# Reading the interface of a minibinder for hnRNP L

The target is an RNA recognition motif (RRM) domain of human heterogeneous nuclear ribonucleoprotein L (hnRNP L): RIQHPSNVLHFFNAPLEVTEENFFEICDELGVKRPSSVKVFSGKSERSSSGLLEWESKSDALETLGFLNHYQMKNPNGPYPYTLKLCFS

The starting design is a 93-residue minibinder: STEYGIEDGLPVVKILLTREELRRAFANLMKVVEANPDSGIWGDPKTGYIVLNTPKSDIYIKTQWDEKSGKYNLIVKAELEDAIEITRELLKQ

Predicted starting complex, target first:
């Protein structure tokens, strides 16, 4: 089955209390456009969070996938960073 | 600079790029996807690779920050001819 790019990415394995501002800071650091929408899913895991990130274009989402996949997010509760995992939604 | 290797039995090309060159590479990747409707593209959250599914083969693309140089490695894993060809496309000005 042929898969196509989307303007929405699923994220996984982010810190439990990840916020929209956390994603904005990472995007600013890496020089990619901030998502226009951030949805953090609640109650799915005791260890990490997941959710959705949306941009206005598929090109912006693809760029972000390339720069941010496996980004090492700081762990406020321990020594090991969270490896941010992304895919198209 | 360019480095060559093998991963999972496939050639790997590893190219050191500035942030702007890498941004351009992803813009060029989108152009490749748009020009090839019979090809698919997806992101593998387990490996961090972007996977370009062409009718002939799969091409695996990811990035890696290189602390020593302060630049990014663009990593392409594919059959040799495909790795060379996609790298040329991604590095177009």
């Amino acid at each position: 089955r042929i898969q196509h790019p989307s303007n929405v990415l699923h994220f996984f394995n982010a810190p439990l209390e990840v916020t929209e501002e956390n994603f904005f800071e990472i995007c600013d650091e890496l020089g990619v456009k901030r998502p226009s929408s951030v949805k953090v899913f609640s109650g799915k895991s005791e260890r990490s969070s997941s959710g959705l990130l949306e941009w206005e274009s598929k090109s912006d989402a693809l760029e972000t996938l390339g720069f941010l996949n496996h980004y090492q997010m700081k762990n406020p509760n321990g020594p090991y960073p969270y490896t941010l995992k992304l895919c198209f939604s | 600079s360019t480095e060559y290797g093998i991963e999972d039995g496939l050639p790997v090309v590893k190219i050191l790029l500035t942030r702007e060159e890498l941004r351009r590479a992803f813009a060029n990747l989108m152009k490749v996807v748009e020009a090839n409707p019979d090809s698919g593209i997806w992101g593998d959250p387990k490996t961090g690779y972007i996977v370009l599914n062409t009718p002939k083969s799969d091409i695996y693309i990811k990035t890696q920050w290189d602390e020593k140089s302060g630049k990014y490695n663009l990593i392409v894993k594919a059959e040799l001819e495909d790795a060379i060809e996609i790298t040329r496309e991604l590095l177009k000005q």

The site centres on a target helix carrying Leu62, Glu63, Leu65, Gly66 and Phe67. Nearby lie the target's N-terminal loop, from Ile2 to Pro5, its Asn69 and His70, and its strand from Lys85 to Phe88. The binder meets this surface with its first helix, several strands and a loop.

All structures and effects on binding described here come from computation rather than experiment. Every edit changes the binder, and each design is built on and compared with the running best, initially the starting design.

## The sheet and its connecting loop

What follows from W42E, which replaces a tryptophan in the binder's third strand that rests against target Gln3?

Predicted binding is stronger, and this design becomes the running best. Glu42 keeps the contact, reaches target Cys87 and hydrogen-bonds to the backbone of target Phe88. A polar side chain may suit this exposed backbone better than a bulky ring.

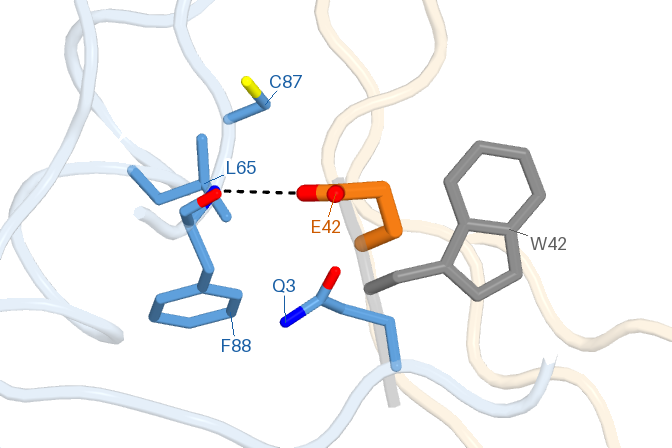
W42E is shown with target Gln3, Leu65, Cys87 and Phe88, with the old side chain gray, the new one orange and target residues blue. Only one of the repeated predictions is pictured each time, with dashes for its possible hydrogen bonds; the text follows the consensus of the predictions, so the two can differ.

The backbone of binder loop residue Thr47 hydrogen-bonds to target Asn69 and His70, while Lys62, in the binder's fifth strand, grazes target Gly66. How do T47Y and K62S fare together?

The design is predicted to bind far worse. Tyr47 only brushes His70, and Ser62 has no lasting target contact. Losing the loop's hydrogen bonds is a plausible cause, though neither edit is tested alone.

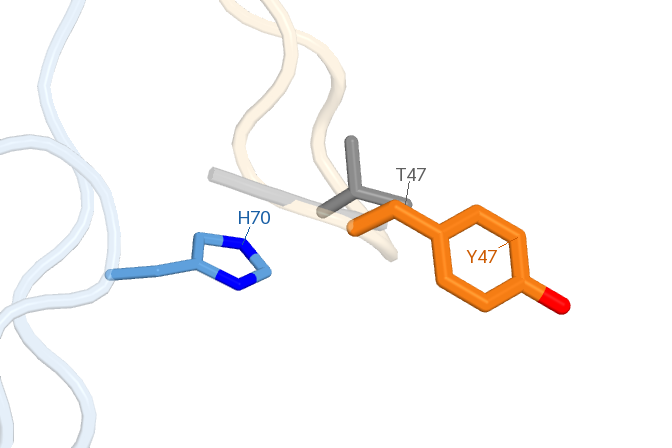
T47Y is shown beside target His70.

## The middle of the binder helix

In the binder's first helix, Phe26 lies against target Leu62, Glu63 and Gly66, and Val33 against target Pro5. What do F26L and V33L do?

The pair is expected to reduce affinity. Leu26 trades target Leu62 for Phe67, while Leu33 still meets Pro5. Leucine may cover the target helix less well than a flat ring, but the two edits' effects cannot be separated.

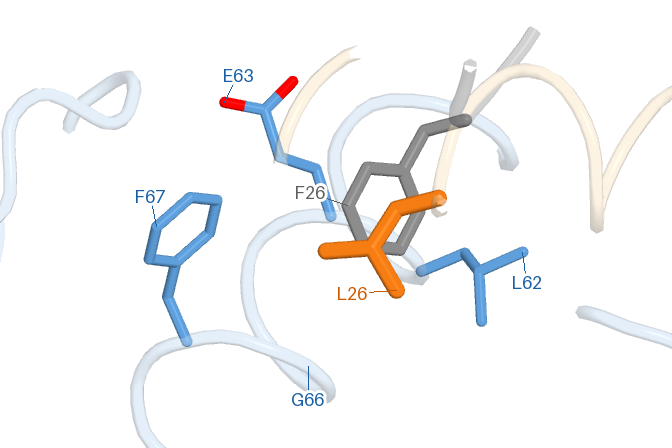
F26L appears with target Leu62, Glu63, Gly66 and Phe67.

What if F26W enlarges that same ring, while D44N replaces a third-strand aspartate whose backbone hydrogen-bonds to target Asn69?

Predicted binding is weaker, so the running best still carries only W42E. Trp26 also exchanges target Leu62 for Phe67, and Asn44 merely skims target Asn69 and Leu86. Either the larger ring or the missing hydrogen bond could be responsible.

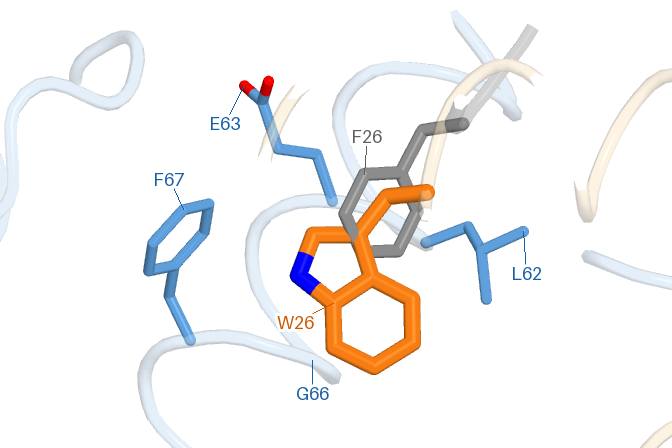
F26W appears with target Leu62, Glu63, Gly66 and Phe67.

## Sheet and helix around target Leu62 and Leu65

Gly43, in the binder's third strand, makes only glancing contact with target Leu65, Asn69 and Leu86, as does binder loop residue Lys46 with target His70. What comes of G43T with K46E?

The combination is predicted to be advantageous, and both edits are carried forward. Thr43 settles against Leu65 and hydrogen-bonds to the backbone of Leu86, while Glu46 lightly touches target His70 and Lys85. Threonine's methyl and hydroxyl groups seem suited to this mixed surface, although a negative charge near Lys85 may also help.

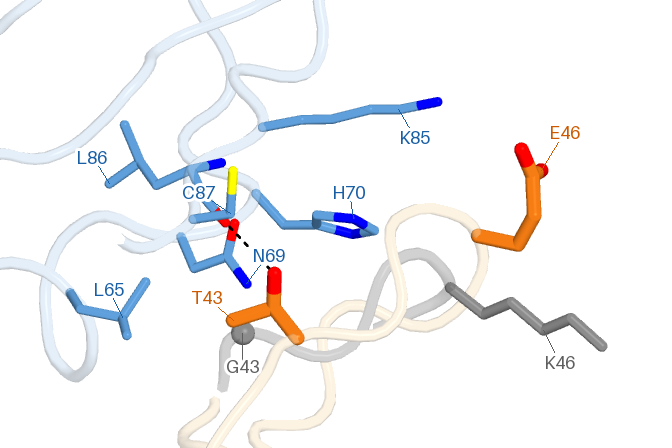
G43T and K46E are shown with target Leu65, Asn69, His70 and Lys85 to Cys87.

Binder Val33 sits against target Pro5, and Thr63, in the binder's fifth strand, hydrogen-bonds to the backbone of target Gly66. How does V33L combined with T63V compare?

This design is predicted to bind better and becomes the running best. Leu33 stays on Pro5, and Val63 rests against Gly66 without the hydrogen bond. Binder Pro45 also gains a backbone hydrogen bond to target Lys85. Improved nonpolar fit is a reasonable inference, but V33L also appears in an inferior design, and neither edit can take sole credit.

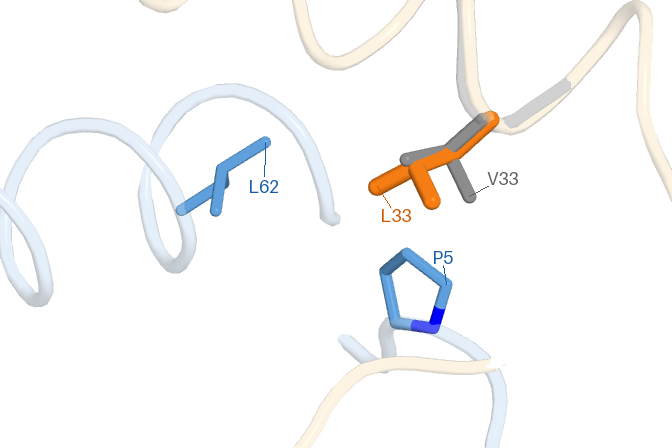
V33L is shown near target Pro5 and Leu62.

Met30, in the binder helix, contacts target Pro5, Lys58 and Leu62, while binder loop residue Ser39 grazes target Ile2, Gln3 and His4. What is the effect of M30L with S39I?

Predicted binding is about the same, and the running best stands. Leu30 keeps methionine's partners and adds target Ser59, while Ile39 remains as peripheral as serine. Leucine apparently fills much the same hydrophobic role as methionine.

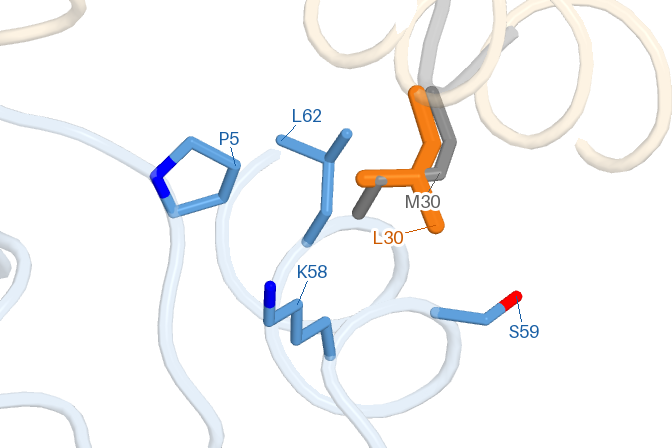
M30L is shown among target Pro5, Lys58, Ser59 and Leu62.

And if M30L instead accompanies L29A, which shortens a helix side chain lying against target Leu62?

The pair is predicted to be tolerated, with no gain, and is not kept. Ala29 scarcely reaches Leu62, while Leu30 makes the same contacts as in the previous design. This suggests that a large side chain at position 29 is dispensable here.

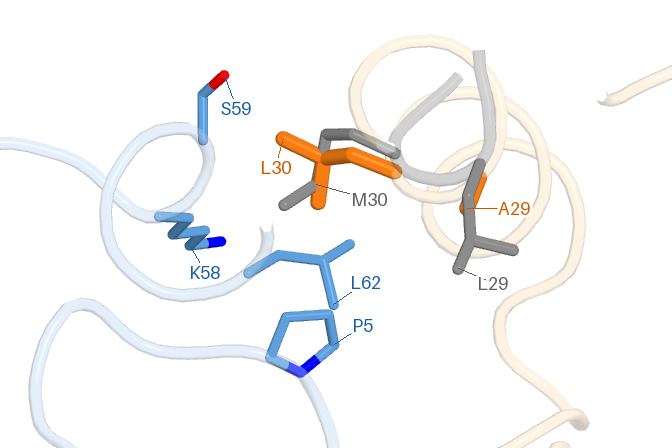
M30L and L29A appear with target Pro5, Lys58, Ser59 and Leu62.

Binder Phe26 currently contacts target Leu62, Glu63 and Gly66, and binder Leu33 contacts target Pro5. Where do F26H and L33M leave the design?

It is about level by the score, so neither edit is retained. His26 exchanges target Leu62 for Phe67, and Met33 stays on Pro5. Leucine and tryptophan make that same exchange in inferior designs, so the contacts alone do not explain the difference. A flat ring of modest size may be what matters.

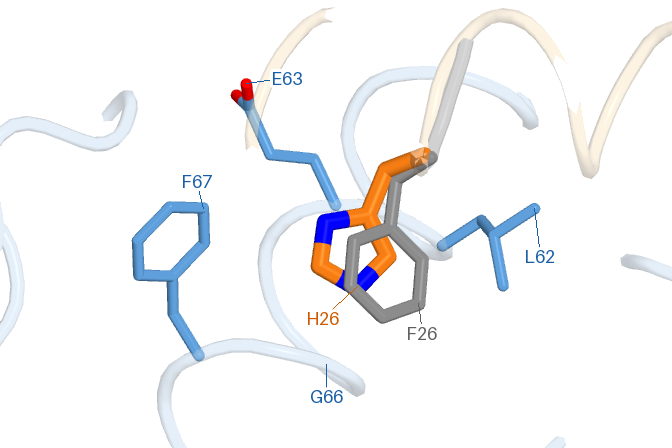
F26H is drawn with target Leu62, Glu63, Gly66 and Phe67.

## The loop near target Ile2 and the salt bridge

What does D38M do to a binder loop position where aspartate only just reaches target Ile2?

Expected affinity hardly changes, and the edit is set aside. Met38 makes fuller contact with Ile2, but this spot at the rim may be too exposed to contribute much.

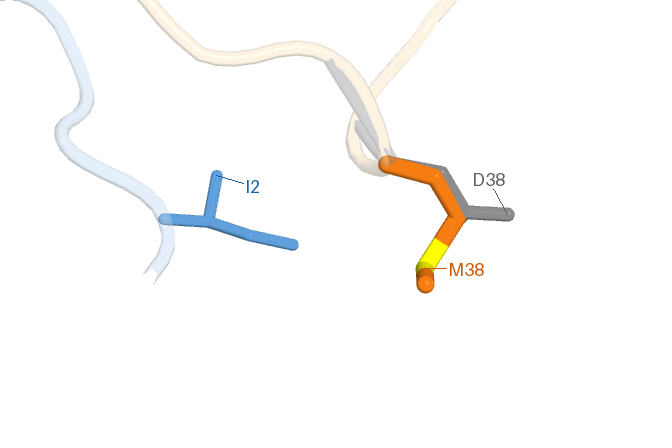
D38M is shown beside target Ile2.

Arg23, in the binder helix, lies against target Glu63 and forms a salt bridge with it. What happens when R23L is joined by D38Y, at the loop position near Ile2?

Predicted binding is much weaker. Leu23 contacts target Glu63 and Phe67 but cannot pair with a charge, and Tyr38 finds no stable partner. Binder Met30 and Leu33 also lose target Pro5. The missing salt bridge is a likely contributor, though tyrosine may share the blame.

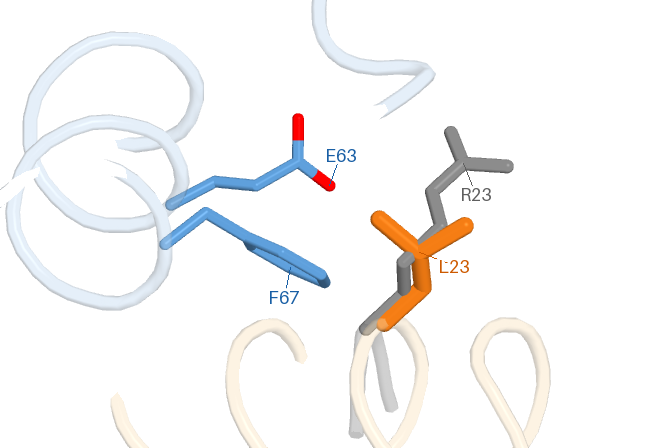
R23L is shown with target Glu63 and Phe67.

How does S39H fare, replacing the loop serine that skims target Ile2, Gln3 and His4?

The design is predicted to bind about as well as the running best, which stays in place. His39 touches those residues just as faintly. As with isoleucine, the side chain probably sits too far out to matter.

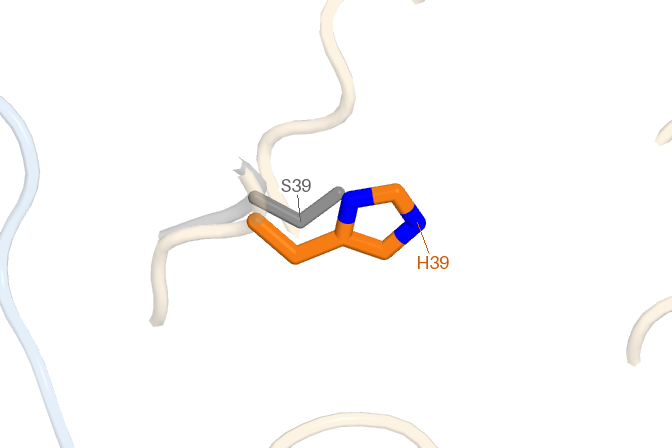
S39H is shown with no target residue near enough to draw.

## The fourth strand, its loop and the helix

In the binder's fourth strand, the backbone of Gly48 hydrogen-bonds to target Asn69, and Ile50 rests on target Leu65. What results from G48T with I50H?

Together they are predicted to be severely damaging. Thr48 loses that bond and only grazes target His70, while His50 contacts Leu65 and Asn69. Hydrogen bonds from binder Thr43 to target Leu86 and from binder Pro45 to target His70 also disappear. Replacing glycine may distort the adjoining loop, and a polar ring may suit Leu65 poorly.

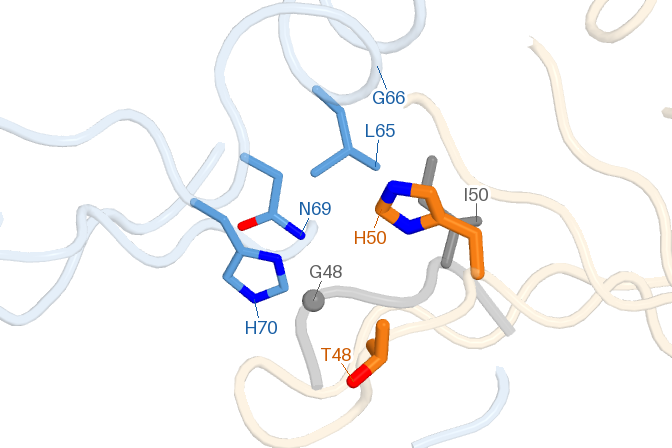
I50H and G48T appear with target Leu65, Gly66, Asn69 and His70.

Arg24, in the binder helix, has no persistent contact with the target. What does R24K bring?

Predicted binding is essentially unchanged, and the edit is not kept. Lys24 likewise stays clear of the target, which probably explains the result. A new backbone hydrogen bond from binder Pro37 to target His4 brings no evident benefit.

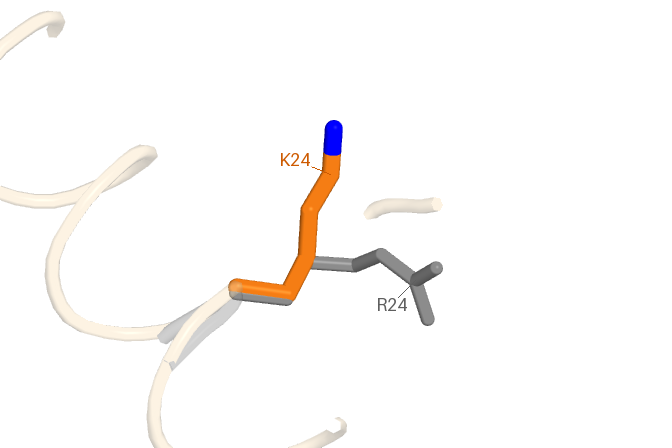
R24K is shown without target residues, since none lies close enough.

With binder Phe26 on target Leu62, Glu63 and Gly66, and binder Ile50 on target Leu65, how do F26Y and I50Y perform?

The design is far inferior by the score. Both tyrosines hydrogen-bond to the backbone of Gly66, and Tyr50 also bonds to that of Leu62. However, binder Thr43 and Pro45 lose their bonds to target Leu86 and Lys85, respectively. The added bulk may displace the sheet, at a cost the new bonds do not repay.

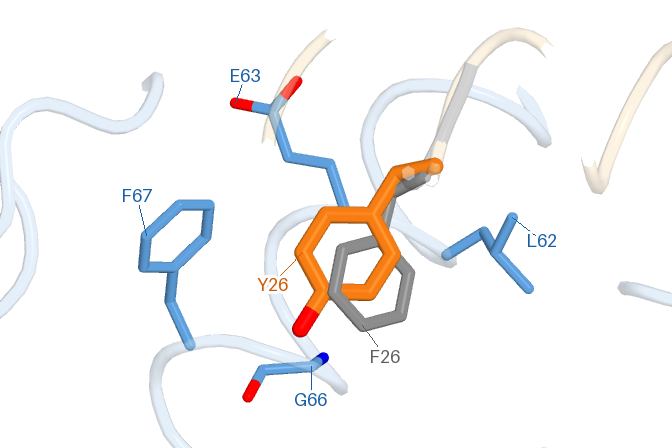
F26Y is drawn with target Leu62, Glu63, Gly66 and Phe67.

The backbone of binder loop residue Pro45 hydrogen-bonds to target His70 and Lys85. What is the outcome of P45E?

The edit is predicted to be tolerated, but it does not displace the running best. Glu45 keeps the bond to His70 and lies against Lys85 without the other bond. The loop apparently does not need proline's rigidity.

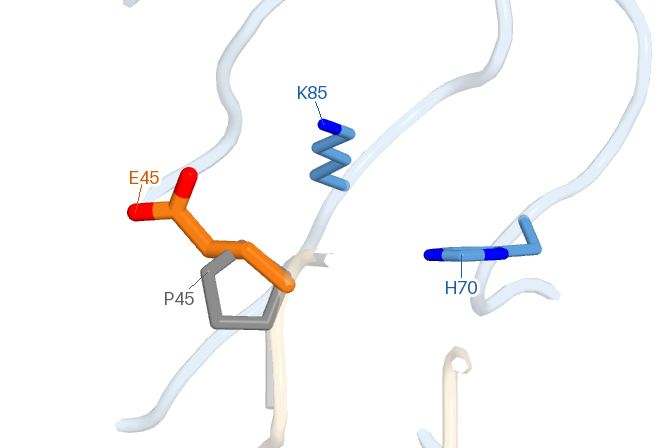
P45E is shown with target His70 and Lys85.

## The whole interface

The overall best design carries V33L, W42E, G43T, K46E and T63V, and is predicted to bind far better than the start: STEYGIEDGLPVVKILLTREELRRAFANLMKVLEANPDSGIETDPETGYIVLNTPKSDIYIKVQWDEKSGKYNLIVKAELEDAIEITRELLKQ

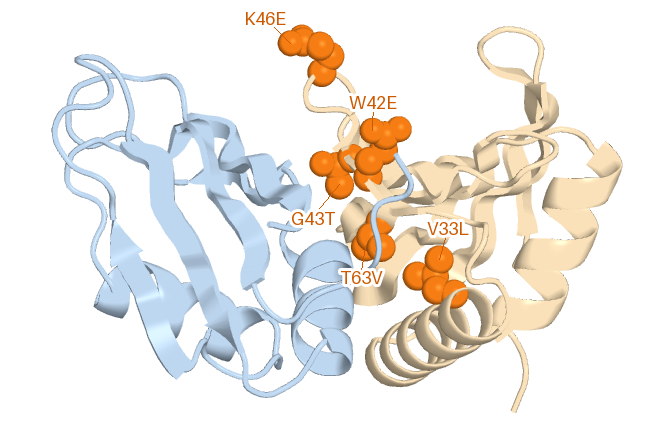
The final complex is shown with the target pale blue, the binder pale orange and side chains that differ from the start as orange spheres.

The predictions favor a binder helix with a largely hydrophobic face toward target Pro5, Leu62, Gly66 and Phe67. That means phenylalanine or perhaps histidine at binder position 26, and leucine or methionine at 30 and 33. Binder Arg23 supplies a positive charge for target Glu63. Binder Arg19, Leu22 and Tyr72 cover target Phe67, though no edit tests them.

In the binder sheet, the favored design has compact side chains: Thr43 and Ile50 against target Leu65, and Val63 against target Gly66. Hydrogen bonds tie binder Ile41, Thr43, Pro45 and Gly48 to the target. Glutamate is favored over tryptophan at binder position 42, although it is not among the final design's main contacts.

The predictions argue against rings at binder position 50, leucine or tryptophan at 26, removing the Arg23 salt bridge, and disturbing backbone hydrogen bonds from positions 44 to 48, though each warning rests on paired edits. Binder positions 24, 29 and 39 appear permissive, and extra contacts alone are no guarantee of stronger predicted binding.